# Nanobody substitutions against stage III sporulation protein D

The target was stage III sporulation protein D from Oscillospiraceae.

Target sequence (possibly a single domain): MKERAVRLGEYIAEHGATVRSTARVFGISKSTVHKDISARLPAVQPALYEEVKAIIEKNKQERHIRGGMATKRKYAAQRQREQGR

Starting nanobody, numbered sequentially along the chain: QVQLVESGGGLVQAGGSLRLSCAASGFTVSSNNMYWYRQAPGKEREWVAAIRKSGGKTRYADSVKGRFTISRDNAKNTVYLQMNSLKPEDTAVYYCNVWIAGSSGRYESYWGQGTQVTVSA

Predicted structure:
């Protein structure tokens, strides 16, 4: 049976999901997801961890760009050039 | 019986291209996430790219985005890494990698022998 950290990581990698949406889907706290991803996942499946890390960082960048702009996403074209989705 | 065999490495000038292959046996590449890693002299092995079993989504390390492409040919049970716009910094041994859950549920990693890529200035 796959452990929770791996199940969380696979979900994030499959869907490009945020930590928040993943927590909601699995019925656990955001802090629990974060601990599993940041501490447990690299210990048990480092390659999956690298994928998930790239997705989380991309999601943060897209949220920052979206949240920092009211101008209809000047950076939306930049986001579409970025990897990971 | 899981085996990964990389090939296609060599010496290439900066700006050039190479395609690496990873022939797999003992498991089905389309049923597993597949990865490329590399290790430069004196450095830790680093993740380069991933191709996911489901949907075939790809992910890349920032240092190679836009230059490298991971792909697979399910009929040949083979994974590829197309490397374009090569830089001297890309010089490394490149490894194909898979993680497979054993009967206990614990993941085990499998690696090929690696193939040397050398990019001259």
């Amino acid at each position: 049976m796959k452990e929770r950290a791996v199940r969380l990581g696979e979900y994030i990698a499959e869907h490009g999901a945020t930590v928040r949406s993943t927590a909601r889907v699995f019925g656990i706290s955001k802090s629990t997801v974060h601990k599993d991803i940041s501490a447990r996942l690299p210990a048990v499946q480092p390659a999956l961890y690298e994928e998930v890390k790239a997705i989380i960082e991309k999601n943060k960048q897209e949220r920052h760009i979206r949240g920092g702009m009211a101008t209809k996403r000047k950076y939306a074209a930049q986001r579409q050039r970025e990897q990971g989705r | 019986q899981v085996q990964l065999v990389e090939s296609g490495g060599g010496l290439v000038q900066a700006g050039g291209s190479l395609r690496l292959s990873c022939a797999a046996s003992g498991f089905t590449v389309s049923s597993n996430n597949m990865y490329w890693y590399r290790q430069a002299p004196g450095k830790e092995r680093e993740w380069v790219a991933a191709i996911r079993k489901s949907g075939g989504k790809t992910r890349y390390a920032d240092s190679v985005k836009g230059r490298f492409t991971i792909s697979r040919d399910n009929a040949k049970n083979t994974v590829y890494l197309q490397m374009n716009s090569l830089k001297p910094e890309d010089t490394a041994v490149y490894y194909c990698n898979v993680w497979i859950a054993g009967s206990s549920g614990r993941y085990e990693s499998y690696w090929g022998q690696g193939t040397q890529v050398t990019v001259s200035a």

All structures and binding effects described here were computed rather than measured.

## Trial 1: A50V

The model suggested that A50V hindered recognition of the target. In the starting design, A50 of CDR2 rested against target E51, whereas the valine variant could not be placed with confidence. Its branched side chain may have crowded a spot better suited to a methyl group. A50 was kept.

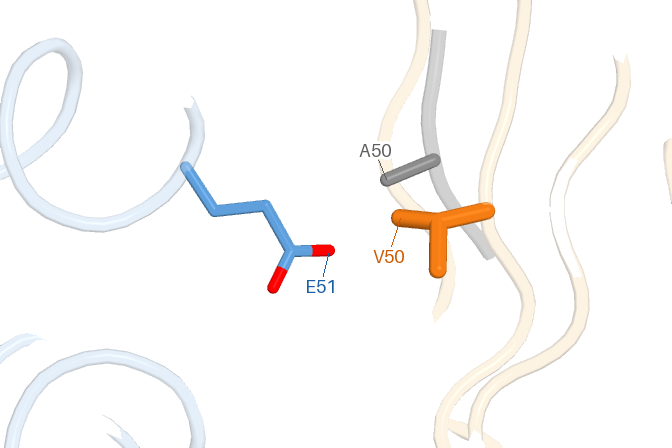
A50V beside target E51, with the old side chain in gray, the new one in orange and the target in blue. The close-ups each come from a single predicted structure, whose polar contacts are dashed; the discussion ignores those that don't recur across predictions.

## Trial 2: N97M

Variant N97M was predicted to be strongly affinity-lowering. N97, at the base of CDR3, had only grazed target A47, yet methionine left no reliable binding pose. So light a contact did not explain the loss, and the substitution was dropped.

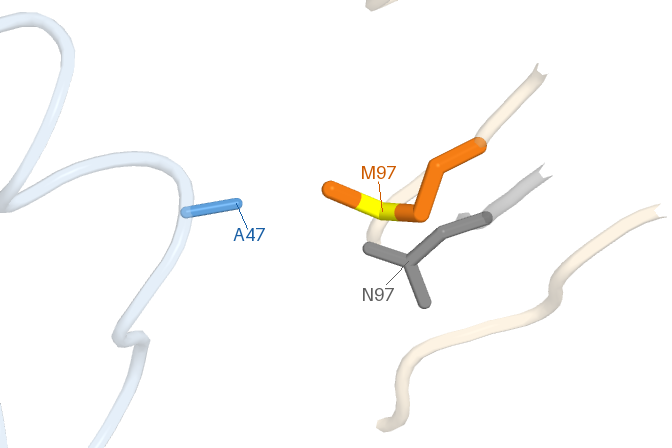
N97M with target A47.

## Trial 3: Y35L

Introduced into the starting design, Y35L produced a large loss in predicted binding. Y35 of CDR1 had leaned on target A47 and E51 and hydrogen-bonded to E51. With leucine, no dependable complex emerged, perhaps because a purely nonpolar side chain was a poor neighbour for the glutamate. Leucine was rejected.

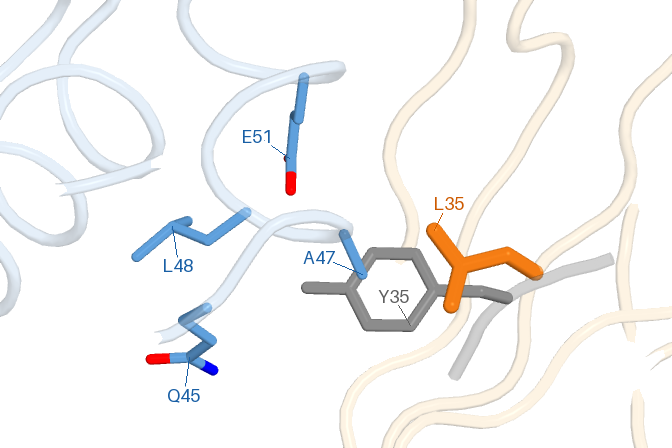
Y35L with target Q45, A47, L48 and E51.

## Trial 4: N97G

After N97G, the binder showed a large loss in computed affinity relative to the starting design. Its placement became uncertain, although N97 had merely brushed target A47. Since both a longer side chain and none at all fared badly, asparagine may have helped support the binder's own CDR3 conformation. N97 stayed.

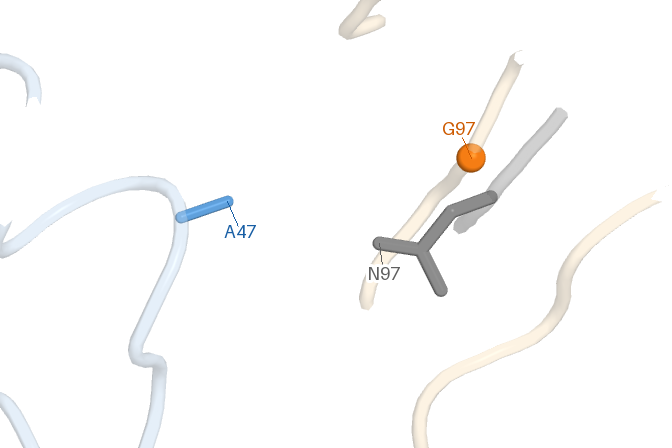
N97G with target A47.

## Trial 5: W99Y

The bottom line on W99Y was that predicted binding was about unchanged. W99 of CDR3 had lain against target Q45 and P46, and tyrosine covered both while also reaching A47. Binder Y37 gained a hydrogen bond to the target A47 backbone, and binder R59 gained packing and a salt bridge with target E51. Either aromatic ring seemed adequate, but the added contacts brought no clear benefit, so W99 remained.

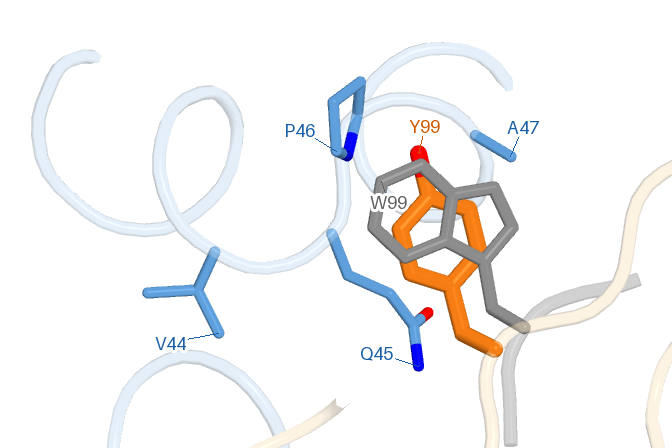
W99Y with target V44, Q45, P46 and A47.

## Trial 6: K57G

The binder carrying K57G underperformed the starting design in modelled binding. K57 of CDR2 had made only glancing contact with target A13 and E14, and the glycine variant had no trustworthy pose. Greater loop flexibility or the loss of a positive charge near E14 could have been responsible. K57 was retained.

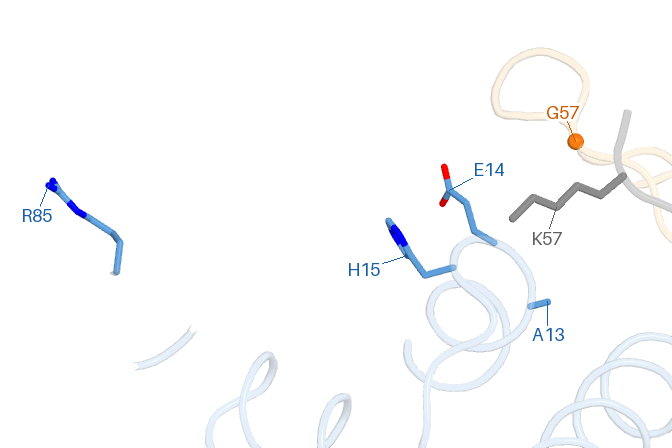
K57G with target A13, E14, H15 and R85.

## Trial 7: Y35N

The model suggested that Y35N enhanced recognition of the target. Asparagine gave up tyrosine's packing and its hydrogen bond to target E51, and only skimmed target A47. Meanwhile, binder R59 settled against E51. The contacts alone did not account for the gain, but the contrast with leucine suggested that a small polar side chain suited the glutamate's surroundings. The Y35N variant became the best design so far.

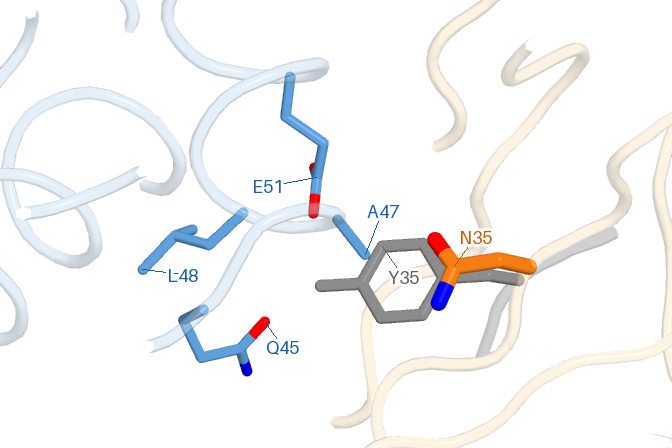
Y35N with target Q45, A47, L48 and E51.

## Trial 8: A101R

On the Y35N background, A101R was predicted to be affinity-enhancing. A101 of CDR3 had made no lasting contact with the target. Arginine reached the target's N terminus, hydrogen-bonding to the M1 backbone and lying against K2. Its reach and hydrogen-bond donors apparently outweighed any cost of approaching a lysine. Y35N/A101R became the best design so far.

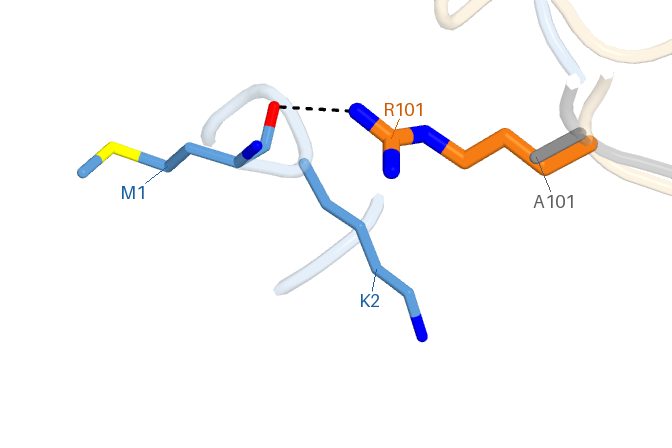
A101R with target M1 and K2.

## Trial 9: R59Y

Introduced into the best design so far, R59Y produced a steep loss in predicted binding. R59 of CDR2 had hydrogen-bonded to the backbone of target A13 and pressed against E51 and I55. The tyrosine variant could not be positioned reliably, possibly because a rigid ring could not fit there while meeting the backbone. It was set aside.

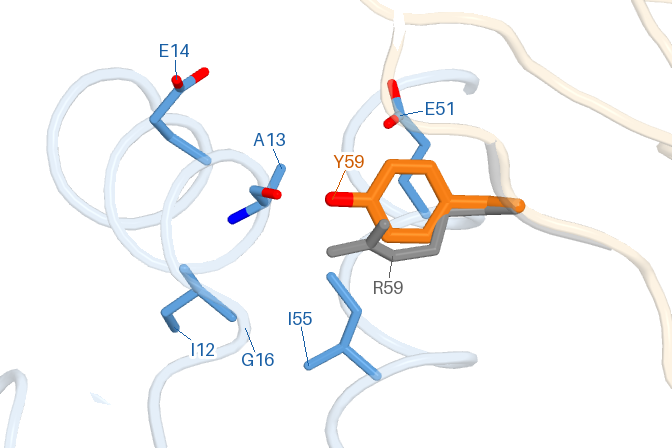
R59Y laid onto the earlier design's pose, with target A13, E14, E51 and I55 among the residues drawn.

## Trial 10: R101Q

After R101Q, computed affinity fell far below that of the best design so far. Glutamine preserved the hydrogen bond to the target M1 backbone but lost the packing against K2, while binder R52 gained a salt bridge to target E10. The backbone bond alone therefore seemed insufficient to reproduce arginine's benefit. R101 was kept.

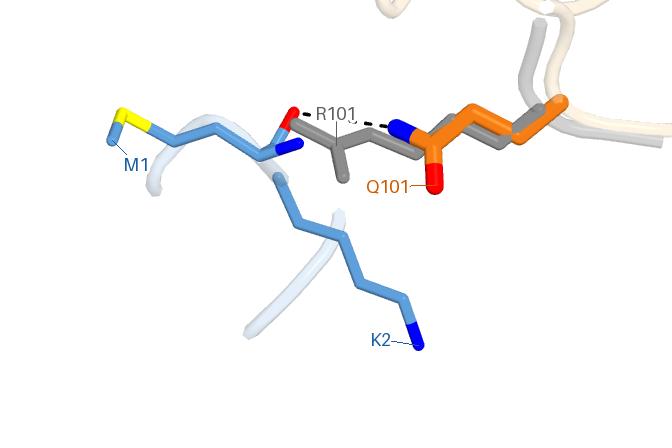
R101Q with target M1 and K2.

## Trial 11: Y107R

The verdict on Y107R was much poorer predicted binding. Y107 of CDR3 had covered target V6 and Q45, and arginine yielded no convincing complex. A flexible, charged side chain was probably a poor replacement for a flat ring against the nonpolar valine. Y107 stayed.

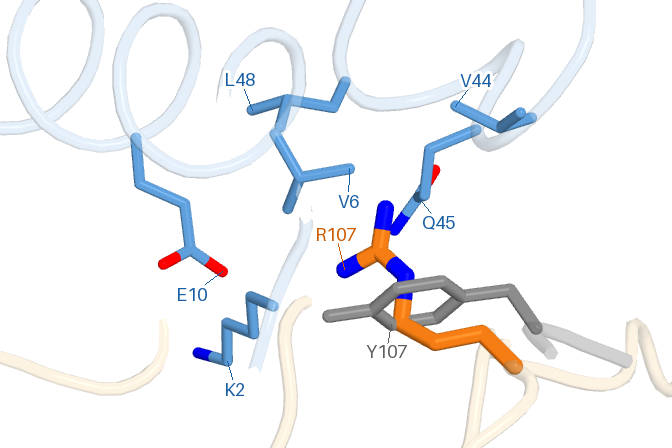
Y107R laid onto the earlier design's pose, with target K2, V6, E10, V44, Q45 and L48.

## Trial 12: R101D

The binder carrying R101D fell far short of the best design so far in modelled binding. Aspartate still packed against target K2 and added a salt bridge to it, but lost the hydrogen bond to the M1 backbone. Elsewhere, binder R52 paired with target E10, binder Y107 met K2, and binder K53 no longer sat close to that like charge.

These mostly favorable-looking changes did not explain the loss. Together with R101Q, the result suggested that this position needed both the M1 bond and the K2 packing, which only arginine had supplied. Aspartate was rejected.

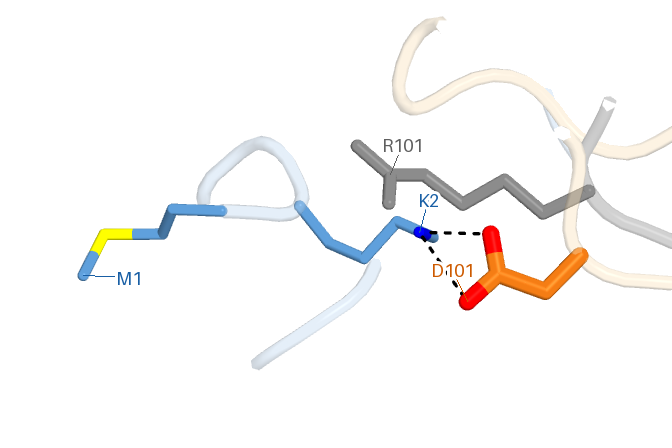
R101D with target M1 and K2.

## Trial 13: R59H

The model suggested that R59H severely hindered recognition of the target. Where arginine had spanned target A13, E51 and I55, histidine gave no well-defined pose. As with tyrosine, a ring may have had an unsuitable shape, even though it could donate a hydrogen bond. Histidine was not carried forward.

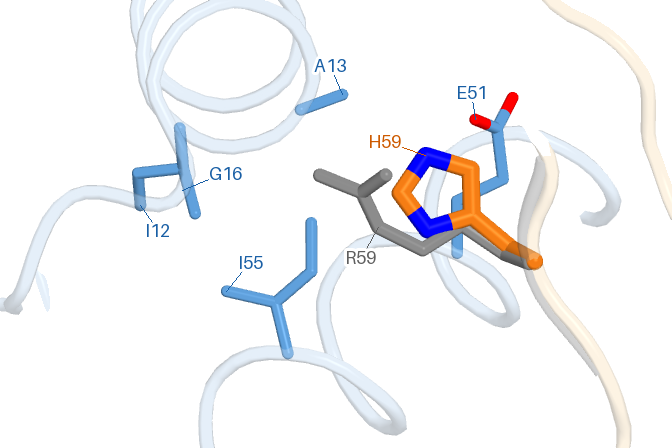
R59H laid onto the earlier design's pose, with target I12, A13, G16, E51 and I55.

## Trial 14: S54H

Variant S54H was predicted to be roughly affinity-preserving. S54 of CDR2 had scarcely reached target E14, and histidine made no persistent contact. The position seemed peripheral enough to accept a larger side chain without profiting from it. S54 remained.

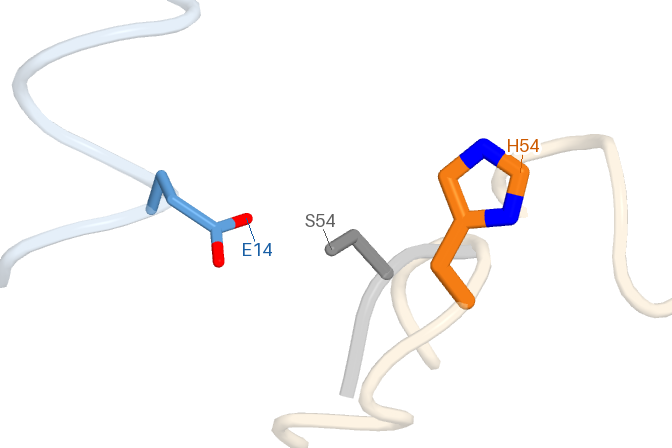
S54H with target E14.

## Trial 15: Y107L

Placed in the best design so far, Y107L produced a large loss in predicted binding. Tyrosine's contacts with target V6 and Q45 gave way to an uncertain pose. Hydrophobicity alone appeared inadequate, perhaps because leucine lacked the ring's reach and broad face. The substitution was dropped.

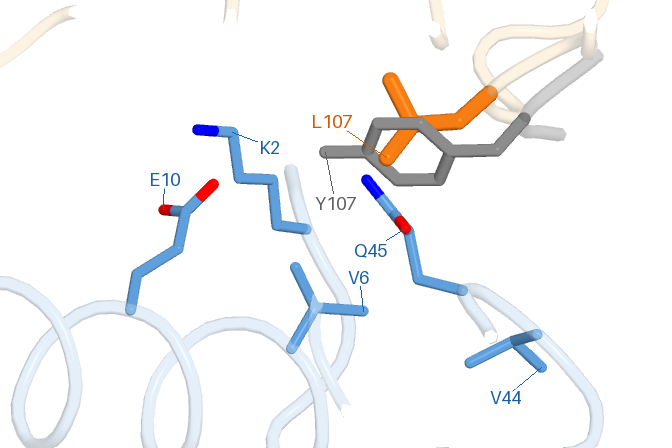
Y107L laid onto the earlier design's pose, with target K2, V6, E10, V44 and Q45.

## Trial 16: K57Y

After K57Y, the binder showed lower computed affinity than the best design so far. In that design, K57 hydrogen-bonded to the backbone of target E14. Tyrosine instead met Q83, near the target's C terminus, and binder K53 was no longer close to target K2. Neither change seemed to compensate for removing lysine from beside the acidic E14. K57 was kept.

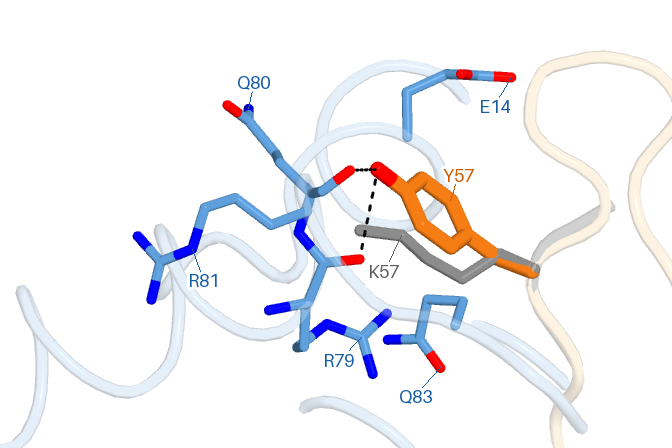
K57Y with the old binder laid onto the new pose, showing target E14, R79, Q80, R81 and Q83.

## Trial 17: Y107G

The bottom line on Y107G was far weaker predicted binding. Glycine removed the side chain that had rested on target V6 and Q45, and no credible pose remained. This supported a need for the ring, although a looser CDR3 could also have contributed. Y107 was retained.

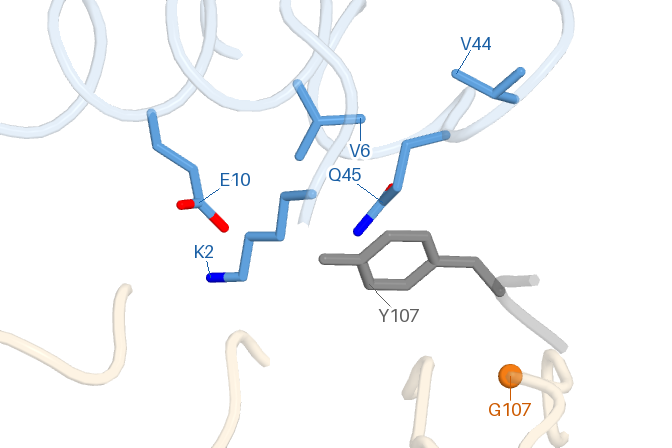
Y107G laid onto the earlier design's pose, with target K2, V6, E10, V44 and Q45.

## Trial 18: R59N

The binder carrying R59N outperformed the best design so far in modelled binding. Asparagine kept arginine's hydrogen bond to the target A13 backbone and its packing against E51 and I55, and added a hydrogen bond to E51. Binder R52 and K57 both came to rest against target E14, though K57 lost its hydrogen bond to that residue's backbone.

A positive charge was evidently unnecessary here. The compact amide seemed to link A13 and E51 in a space that had suited neither ring. Y35N/A101R/R59N became the best design so far.

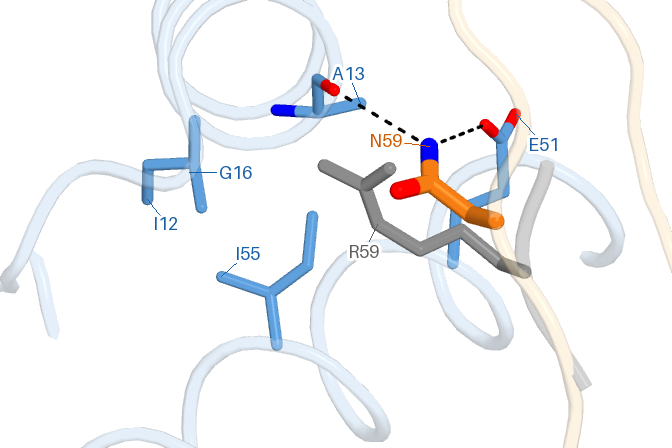
R59N with target I12, A13, G16, E51 and I55.

## Trial 19: Y107R

With N59 now in place, the model suggested that Y107R again greatly hindered recognition of the target. Replacing the ring that lay against target V6 and Q45 once more left the complex poorly defined. The gain in CDR2 apparently had not relieved the dependence on this CDR3 contact, and Y107 stayed.

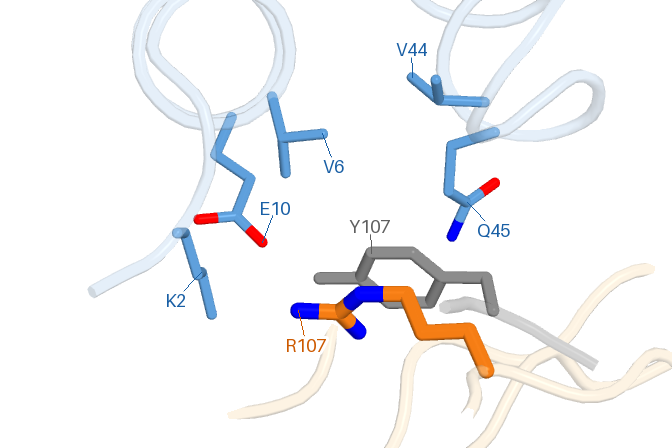
Y107R laid onto the pose of the earlier N59 design, with target K2, V6, E10, V44 and Q45.

## Final design: Y35N/R59N/A101R

The best design overall carried Y35N/R59N/A101R. It was predicted to bind far better than the starting nanobody, with a confidently modelled interface.

Final sequence: QVQLVESGGGLVQAGGSLRLSCAASGFTVSSNNMNWYRQAPGKEREWVAAIRKSGGKTNYADSVKGRFTISRDNAKNTVYLQMNSLKPEDTAVYYCNVWIRGSSGRYESYWGQGTQVTVSA

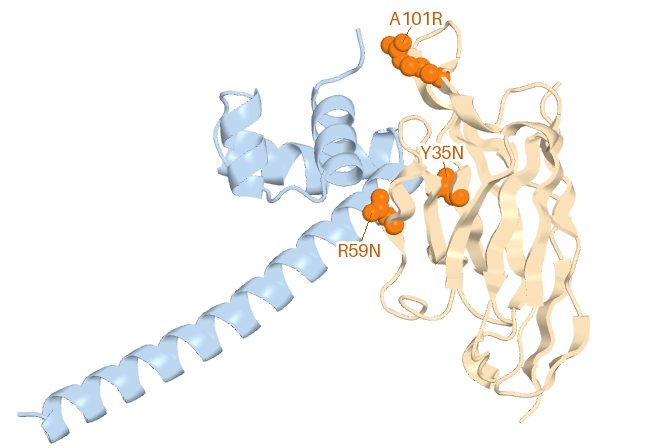
The whole final complex, with the target in pale blue, the binder in pale orange and the Y35N/R59N/A101R side chains as orange spheres.

## What this target wanted from a binder

Around target A13, E14, E51 and I55, the predictions favored well-fitting hydrogen-bond donors in CDR2. Asparagine was the best residue tried at binder position 59, and lysine the best at 57. Binder R52, which was never varied, formed salt bridges with E14 and E51. Nearby, the predictions preferred a small alanine at binder position 50 and a compact, polar asparagine at 35.

In CDR3, they favored arginine at 101 to engage both target M1 and K2, tyrosine at 107 against target V6 and Q45, and either tryptophan or tyrosine at 99 over target Q45 and P46. Binder N97 appeared important despite its slight contact. Framework Y37 rested on target A47, and framework W47 on target E50, E51 and A54, though neither binder residue was tested. Also untested were binder K53 and K65, which sat near the like charges of target K2 and K58, respectively.

The predictions argued against rings at binder position 59, leucine at 35, valine at 50, and every replacement tried for K57, N97, R101 or Y107. They also cautioned against choosing a substitution for its salt bridges, since those gained with W99Y, R101Q and R101D came with no improvement in expected binding.